# Design review: a minibinder against a TetR family transcriptional regulator from Bacillales

Target sequence: MSSEDIKIDPRIKRTKKMFKQALISLIREDSDQTKLTVQRIADRAELNRATFYLHYDGIDDLMEQMIEEILDEMYQTITIDAIKNSSSHSPSYPALTSFLEHFYQNAGLYHVMLENKAFHDRVFGMLLDIITLWGEERKIKGRPFHVLNEVIASSTLGIVTWWLKERTPYSPNYMAHQITLLVNGEK

Starting binder sequence: ESFLHLYLRHLAERVYRRFARARRRARRRGSGRAPAEAEADFQETADRVRAQFGEEAVRRFLRRLRRLQ

Backbone model:
């Protein structure tokens, strides 16, 4: 990879990382996101407000870019695992364990992040996509879902939200198994 | 392969949003050019897709991105 083909200043990447880490730090200390200000974020990052506005239009812009990075990582992980496990014989909720493990590794952050409507809606959309793919596969195999895809996705997100709020008292594997039992109807 | 299509759609949507953001920012500053960061992100994303999933995946990614524009 030649650095001459890309004119990205490494200081820009470093500065953006500092602002994201500052935002995460503030969110973990106080879940009330209405108290976030550019000044507080800049102070935590040990940078000034002018520097923040060189890179972001506001707190919503910074938050959106952080959410995009989280979702990129989640989609990538799930896709790689799905390809590796394409010949699995288990009738499990596809990618669910990988999805839960991602949340588990950063549960404190994601508990607070799910209170953000944009993040919540993006995670719901991702779950609905996964459920839709699973549902089409089940139809082909003669075992369609008994309920709507939206009910399954919404219920799964609700269970995940509860699990994170309780500080993940059960392993991702156990939770994936429980959710799969619920979707399959316990038979 | 179906999960791959979801990932490629997500990546195309992310790249599209970053260009839209860059164009909006450039308009406020009176510049008609997208910032180099959005172009670098696009190239890095395409390179990653090629390395991980091959040329066909890159073509699908590019097709999805074109449909958003």
């Amino acid at each position: 990879m030649s650095s001459e083909d890309i004119k990205i200043d490494p200081r820009i990447k470093r500065t953006k990382k500092m602002f994201k880490q500052a935002l995460i730090s503030l969110i973990r200390e106080d879940s009330d996101q209405t108290k976030l200000t550019v000044q507080r974020i800049a102070d935590r990052a040990e940078l000034n407000r002018a520097t923040f506005y060189l890179h972001y239009d506001g707190i919503d812009d910074l938050m959106e870019q952080m959410i995009e990075e989280i979702l990129d990582e989640m989609y990538q992980t799930i896709t790689i695992d799905a390809i590796k496990n394409s010949s699995s014989h288990s009738p499990s909720y596809p990618a669910l364990t990988s999805f839960l493990e991602h949340f588990y590794q950063n549960a404190g952050l994601y508990h607070v992040m799910l209170e953000n409507k944009a993040f919540h809606d993006r995670v719901f959309g991702m779950l609905l996509d996964i459920i839709t793919l699973w549902g089409e596969e089940r139809k082909i195999k003669g075992r369609p879902f008994h309920v709507l895809n939206e009910v399954i996705a919404s219920s799964t997100l609700g269970i995940v939200t509860w699990w994170l709020k309780e500080r993940t008292p059960y392993s991702p594997n156990y939770m994936a198994h429980q959710i799969t039992l619920l979707v399959n109807g316990e038979k | 392969e179906s999960f791959l299509h979801l990932y490629l759609r997500h990546l195309a949507e992310r790249v599209y949003r970053r260009f839209a953001r860059a164009r909006r920012r450039a308009r406020r500053r009176g510049s008609g050019r997208a910032p180099a960061e959005a172009e670098a992100d696009f190239q890095e994303t395409a390179d990653r897709v090629r390395a991980q999933f091959g040329e066909e995946a890159v073509r699908r990614f590019l097709r999805r991105l074109r449909r958003l524009q």

All structures here were computed, and every binding outcome is a prediction drawn from them rather than a measurement.

## His10Phe and Leu11Val

For the His10Phe and Leu11Val variant, the predicted result was a gain in binding over the starting design. In the binder's first helix, His10 had rested against target Leu71, Asp72 and Tyr75, hydrogen bonding to the Asp72 backbone. Phe10 gave up that bond, kept all three neighbours and added target Glu68. Position 11 only grazed target Asp72 with either side chain.

A larger, less polar ring plausibly suited the leucine and tyrosine surface, although this variant did not separate the two changes. Both were carried forward in the running best.

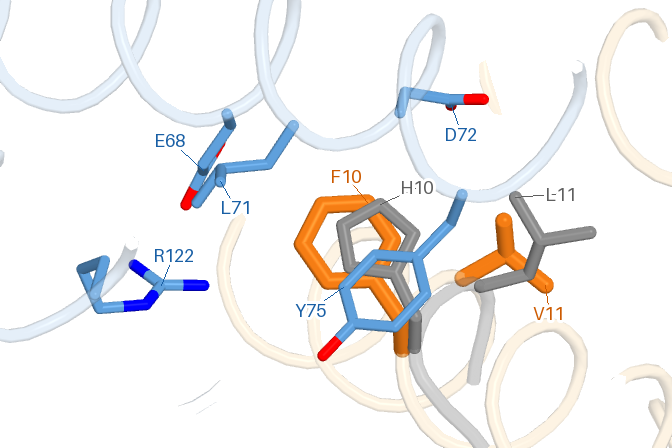
His10Phe and Leu11Val near target Glu68, Leu71, Asp72 and Tyr75, with old side chains gray, new ones orange and target residues blue. These views use one predicted model apiece and draw its polar contacts as dashes; only those that persist from model to model count as bonds in the text.

## Arg9Val and Gln52Gly

The expected effect of Arg9Val with Gln52Gly on affinity was detrimental. Binder Arg9 had formed a salt bridge with target Asp129, while Gln52, in the second helix, had touched and hydrogen bonded to target Gln76. Neither replacement held a lasting contact. Either lost interaction could explain the decline, and glycine may also have loosened the helix. The pair was dropped.

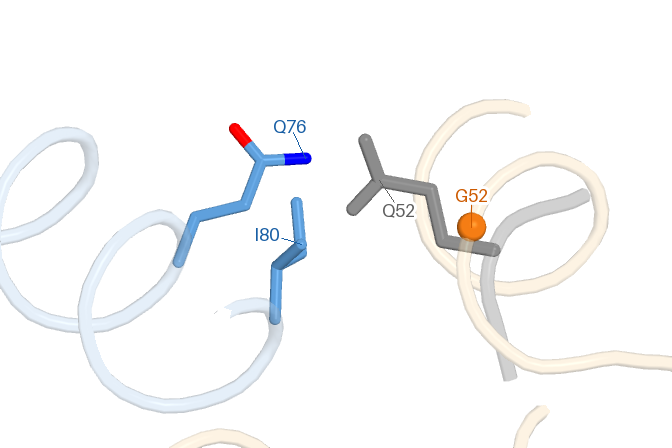
Gln52Gly beside target Gln76 and Ile80.

## Phe10Leu and Arg21Pro

The computed verdict on Phe10Leu with Arg21Pro was a severely impaired binder. Leu10 retained target Leu71 and Tyr75 but no longer reached Glu68 or Asp72. Farther along the first helix, Arg21 had formed salt bridges with target Asp57 and Asp61 and a hydrogen bond to the His55 backbone, whereas Pro21 merely brushed Asp57. Binder Arg25 also lost its bonds to the backbone of target Tyr53 and Leu54.

Proline disrupts helices, so the smaller side chain at position 10 could not be blamed alone. Neither change was kept.

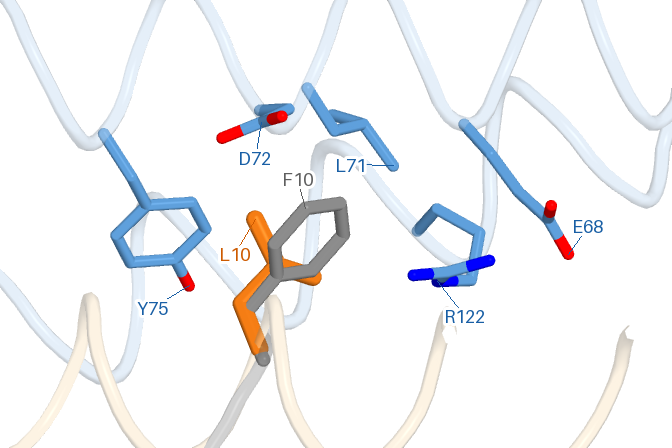
Phe10Leu among target Glu68, Leu71, Asp72 and Tyr75.

## Tyr7Ser and Arg14Lys

After Tyr7Ser and Arg14Lys, modelled binding was greatly reduced. In the first helix, Tyr7 had hydrogen bonded to target Asp72 and lain against Tyr75 and Gln76. Binder Arg14 had paired with the same aspartate and leaned on target Glu68.

The variant could not be placed reliably on the target, so its contacts were unknown. Serine lacks the ring and reach of tyrosine, while lysine keeps arginine's charge with fewer hydrogen bonding options. Either might have mattered, and the running best stood.

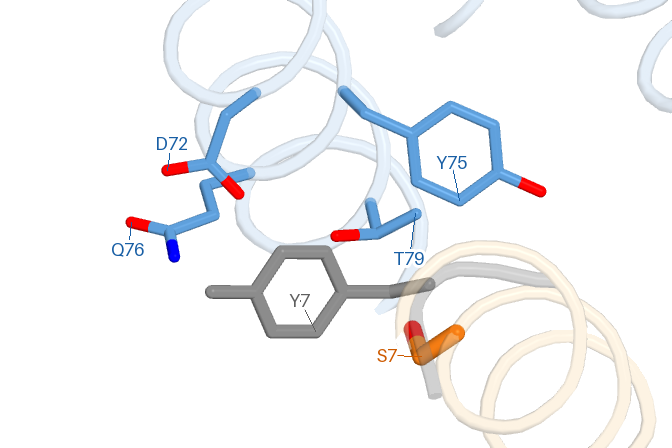
Tyr7Ser with target Asp72, Tyr75, Gln76 and Thr79.

## Phe10Val and Gln43Tyr

Phe10Val with Gln43Tyr was evaluated for binding, and the prediction was strongly unfavorable. Of the ring's former partners, Val10 retained only target Tyr75. In the second helix, Tyr43 met target Ser3 and Ile6, where Gln43 had made no stable contact.

Valine is short and branches close to the backbone, so it probably covered the surface poorly and favored the helix less. The tyrosine's own effect remained unresolved, and both changes were discarded.

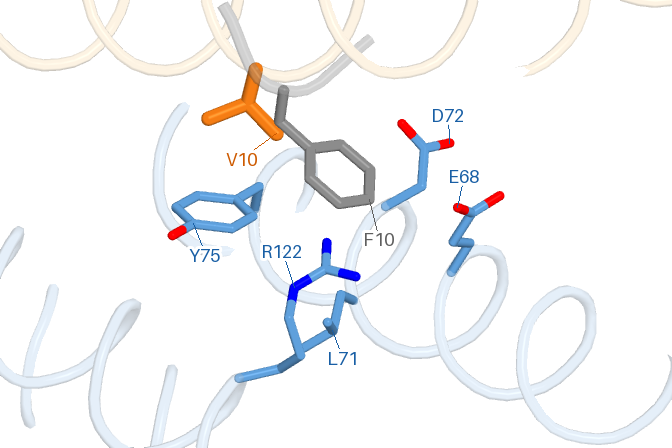
Phe10Val facing target Glu68, Leu71, Asp72 and Tyr75.

## Tyr7Val and Glu37Thr

For the Tyr7Val and Glu37Thr variant, predicted affinity declined steeply. Valine removed the ring that had met target Tyr75 and Gln76, along with the hydroxyl available to Asp72. Threonine removed the second-helix charge that had paired with target Lys16. No dependable binding arrangement emerged, so these explanations rested on the old contacts alone. The running best was unchanged.

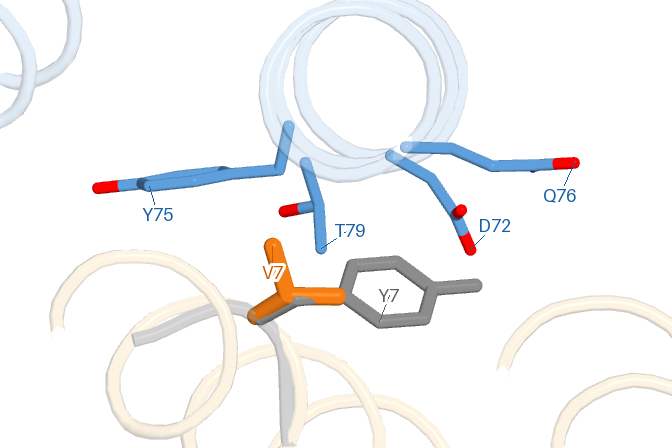
Tyr7Val laid onto the earlier design's pose, near target Asp72, Tyr75, Gln76 and Thr79.

## Arg14Phe and Arg28Asn

With Arg14Phe and Arg28Asn, the computed result was a large loss of binding relative to the running best. These first-helix arginines had formed salt bridges with target Asp72 and Asp57, respectively. The variant's placement was too uncertain to assign new contacts. Removing positive charges opposite an acidic surface was a likely cause, though each change's share was unknown. Neither was retained.

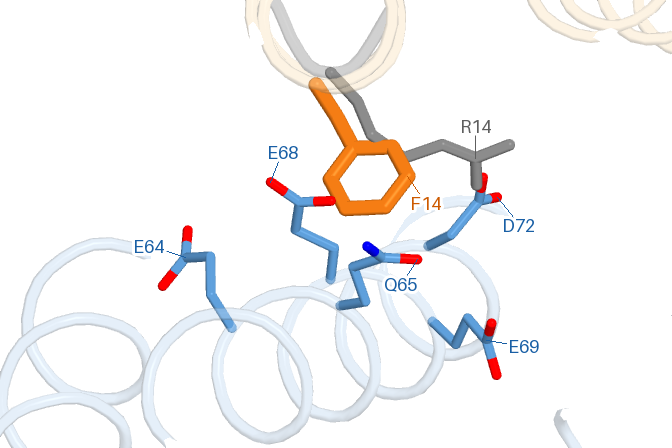
Arg14Phe laid onto the earlier design's pose, near target Glu64, Gln65, Glu68, Glu69 and Asp72.

## Arg9Phe and Phe10Ile

The modelled effect of Arg9Phe with Phe10Ile on affinity was highly detrimental. Phe9 found nothing to replace the salt bridge to target Asp129, and Ile10, like valine earlier, touched only target Tyr75. The binder shifted, bringing its Phe3 and Leu4 against target Ile83, while Phe3 lost target Ile78 and its backbone hydrogen bond to Thr79. A ring at position 9 apparently could not stand in for one at position 10. The variant was set aside.

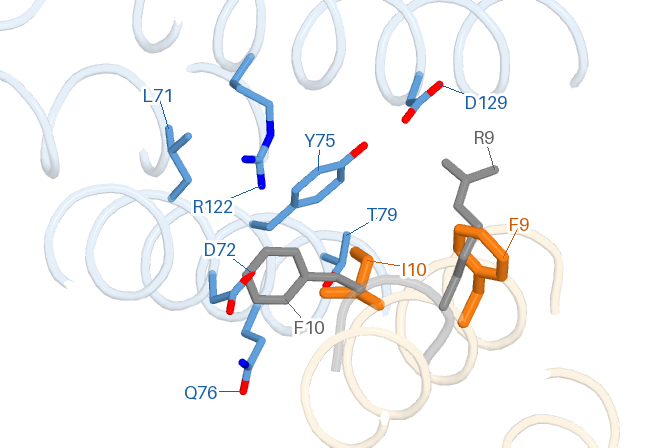
Arg9Phe and Phe10Ile with target Leu71, Asp72, Tyr75, Arg122 and Asp129.

## Arg17Lys and Arg21Gln

The predicted verdict on Arg17Lys with Arg21Gln was a roughly equivalent binder. In the first helix, Lys17 preserved the salt bridge to target Glu68 and added one to Glu64, while still sitting near the like charge of target Arg122. Gln21 replaced the arginine's broader network with a hydrogen bond to target Asp61, and binder Arg25 lost its bonds to the target backbone.

Gains may have offset losses, or these polar contacts may have contributed little. The changes were not adopted.

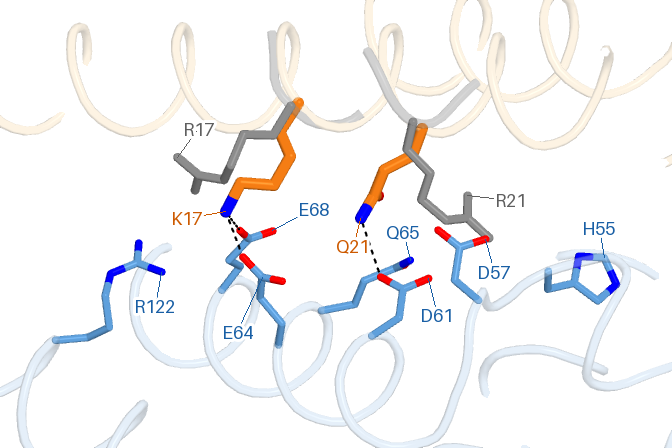
Arg17Lys and Arg21Gln near target His55, Asp57, Asp61, Glu64, Glu68 and Arg122.

## Ser31Asn

After Ser31Asn, expected binding was essentially unchanged. This residue lay in the loop between the binder's helices, and neither side chain engaged the target steadily. That fitted a neutral exchange between small polar residues, and the running best kept serine.

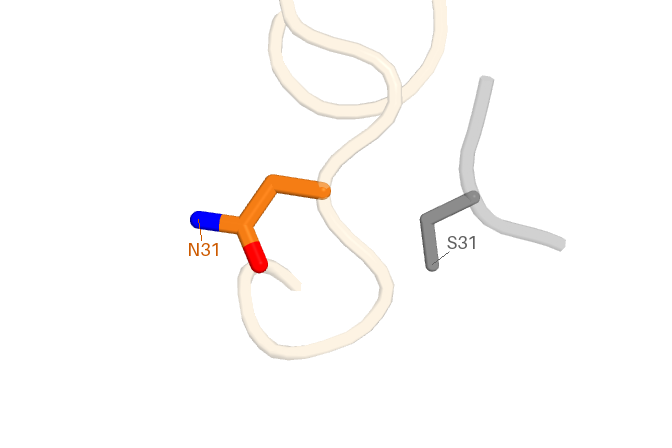
Ser31Asn with the old binder laid onto the new pose and no target residue close enough to draw.

## Phe53Leu

Phe53Leu was evaluated alone, and the computed call on binding was strongly unfavorable. From the second helix, Phe53 had covered target Thr79, Ile80 and Ile83, whereas leucine reached only Ile80. Binder Phe3 also lost target Ile78 and Ile130 and its backbone hydrogen bond to Thr79. Extra packing by binder Tyr7 and Arg14 did not compensate.

The ring therefore seemed both to cover a hydrophobic patch and to help seat the start of the first helix. Phe53 stayed.

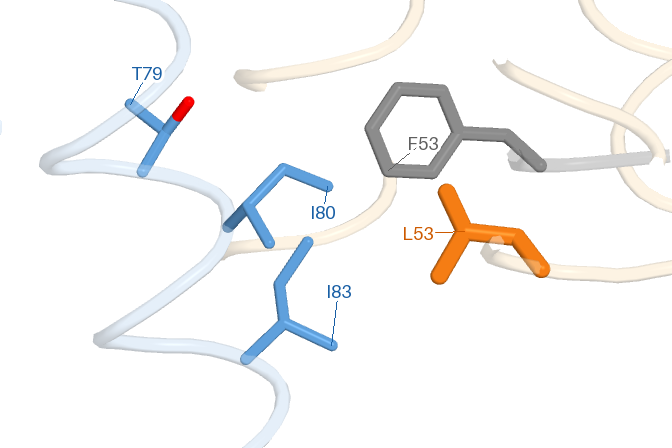
Phe53Leu against target Thr79, Ile80 and Ile83.

## Leu6Glu and Arg29Lys

For the Leu6Glu and Arg29Lys variant, modelled affinity fell sharply. Early in the first helix, Leu6 had contacted target Tyr75 and Asp129. Glu6 lost the tyrosine and put a negative charge beside the aspartate, while binder Phe3 lost target Ala82 and its bond to Thr79. At the helix's far end, Lys29 hydrogen bonded to the backbone of target Tyr53, which Arg29 had only skimmed. Repulsion at position 6 was the likelier cause, though it was not isolated. Both changes were dropped.

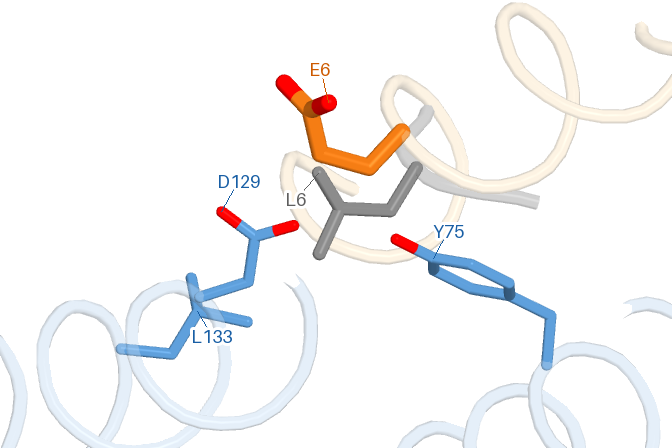
Leu6Glu beside target Tyr75, Asp129 and Leu133.

## Leu6Ile and Arg29Glu

With Leu6Ile and Arg29Glu, the predicted result was a gain in binding over the running best. Binder Ile6 kept target Tyr75 and Asp129 and also reached Leu133, which binder Ser2 ceased to touch. Glu29 had no persistent partner, giving up only the arginine's glancing contact with target Tyr53 and Leu54. Elsewhere, binder Gln43 met the target's Ile6.

A better hydrophobic fit at binder position 6 was a reasonable explanation, but the charge reversal could also have contributed. Both changes were carried forward.

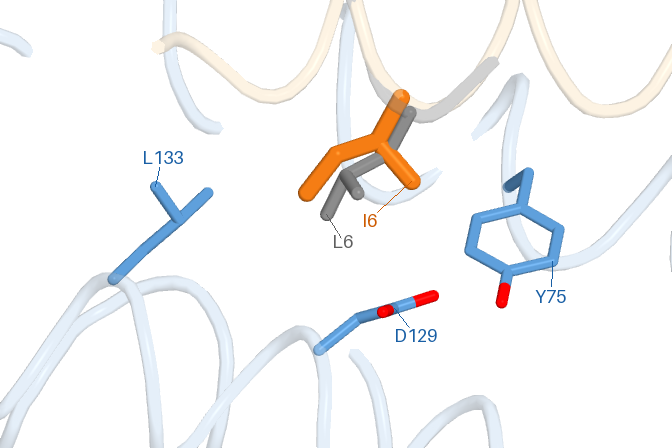
Leu6Ile beside target Tyr75, Asp129 and Leu133.

## Val11Leu

The expected effect of Val11Leu, which restored the starting residue, was beneficial to affinity. Both side chains only grazed target Asp72, so direct contact did not explain the gain. Nearby, binder Tyr7 added packing against target Thr79, as did binder Arg14 against target Asp72. Leucine favors helices more than valine and may have positioned these neighbours better.

The change joined the running best. It also suggested that His10Phe had driven the first gain, although the surrounding sequence now differed.

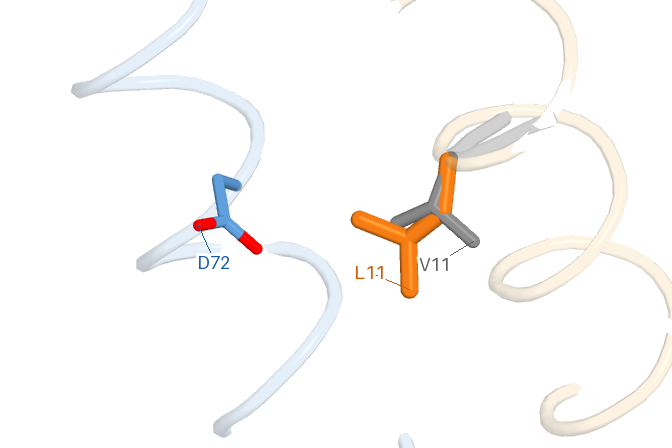
Val11Leu near target Asp72.

## Tyr7Arg

The computed verdict on Tyr7Arg was an impaired binder. Tyr7 had lain across target Asp72, Tyr75, Gln76 and Thr79, hydrogen bonding to Asp72. Arg7 kept most of that packing, formed a salt bridge with Asp72, and hydrogen bonded to its backbone and to Gln76. Binder Leu4, however, lost target Thr79.

The added polar contacts did not account for a decline. Perhaps the rigid ring fitted better and cost less to remove from water than a flexible, charged chain. Tyr7 was retained.

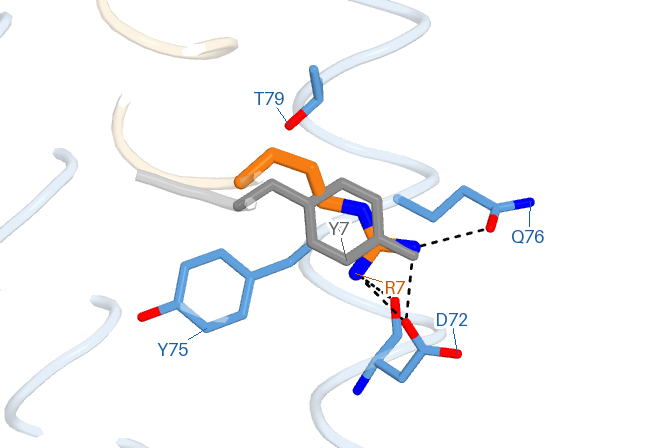
Tyr7Arg with target Asp72, Tyr75, Gln76 and Thr79.

## The overall best: Leu6Ile, His10Phe and Arg29Glu

The best design was the one produced by Val11Leu, which differed from the start by Leu6Ile, His10Phe and Arg29Glu. Its predicted binding was far better than the starting design's, and its interface was modelled with confidence.

Final binder sequence: ESFLHIYLRFLAERVYRRFARARRRARREGSGRAPAEAEADFQETADRVRAQFGEEAVRRFLRRLRRLQ

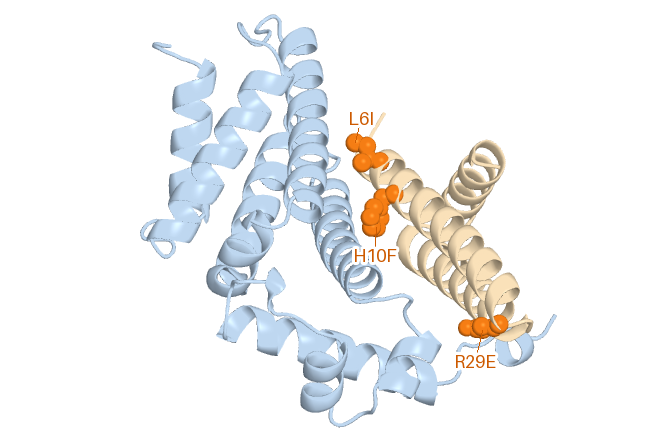
The final complex, with the target pale blue, the binder pale orange and the side chains changed by Leu6Ile, His10Phe and Arg29Glu as orange spheres.

## What this target wants from a binder

The predictions favored aromatic side chains along the target helix from Leu71 to Ile83. Single changes supported binder Tyr7 over target Tyr75 and Gln76, and binder Phe53 over target Thr79, Ile80 and Ile83. Paired changes pointed to phenylalanine at binder position 10 and a hydrophobic residue such as isoleucine at position 6. Leucine was preferred to valine at position 11, apparently indirectly. Binder Phe3 sat among target Ile78, Ala82, Ala95, Ile130 and Leu133, but was never varied.

Around this core, the favored designs kept complementary charges: binder Arg9, Arg14 and Arg28 opposite target Asp129, Asp72 and Asp57, and binder Glu37 opposite target Lys16. They also kept binder Gln52 bonded to target Gln76. These were changed only in pairs, so their individual worth remained uncertain. Lys17 with Gln21 was tolerated in the binder, as was Asn31.

The predictions disfavored variants that traded the binder's core rings for smaller side chains, put arginine at position 7, placed an acid beside target Asp129, or introduced proline or glycine into a helix. Added salt bridges and hydrogen bonds were no assurance of stronger predicted binding.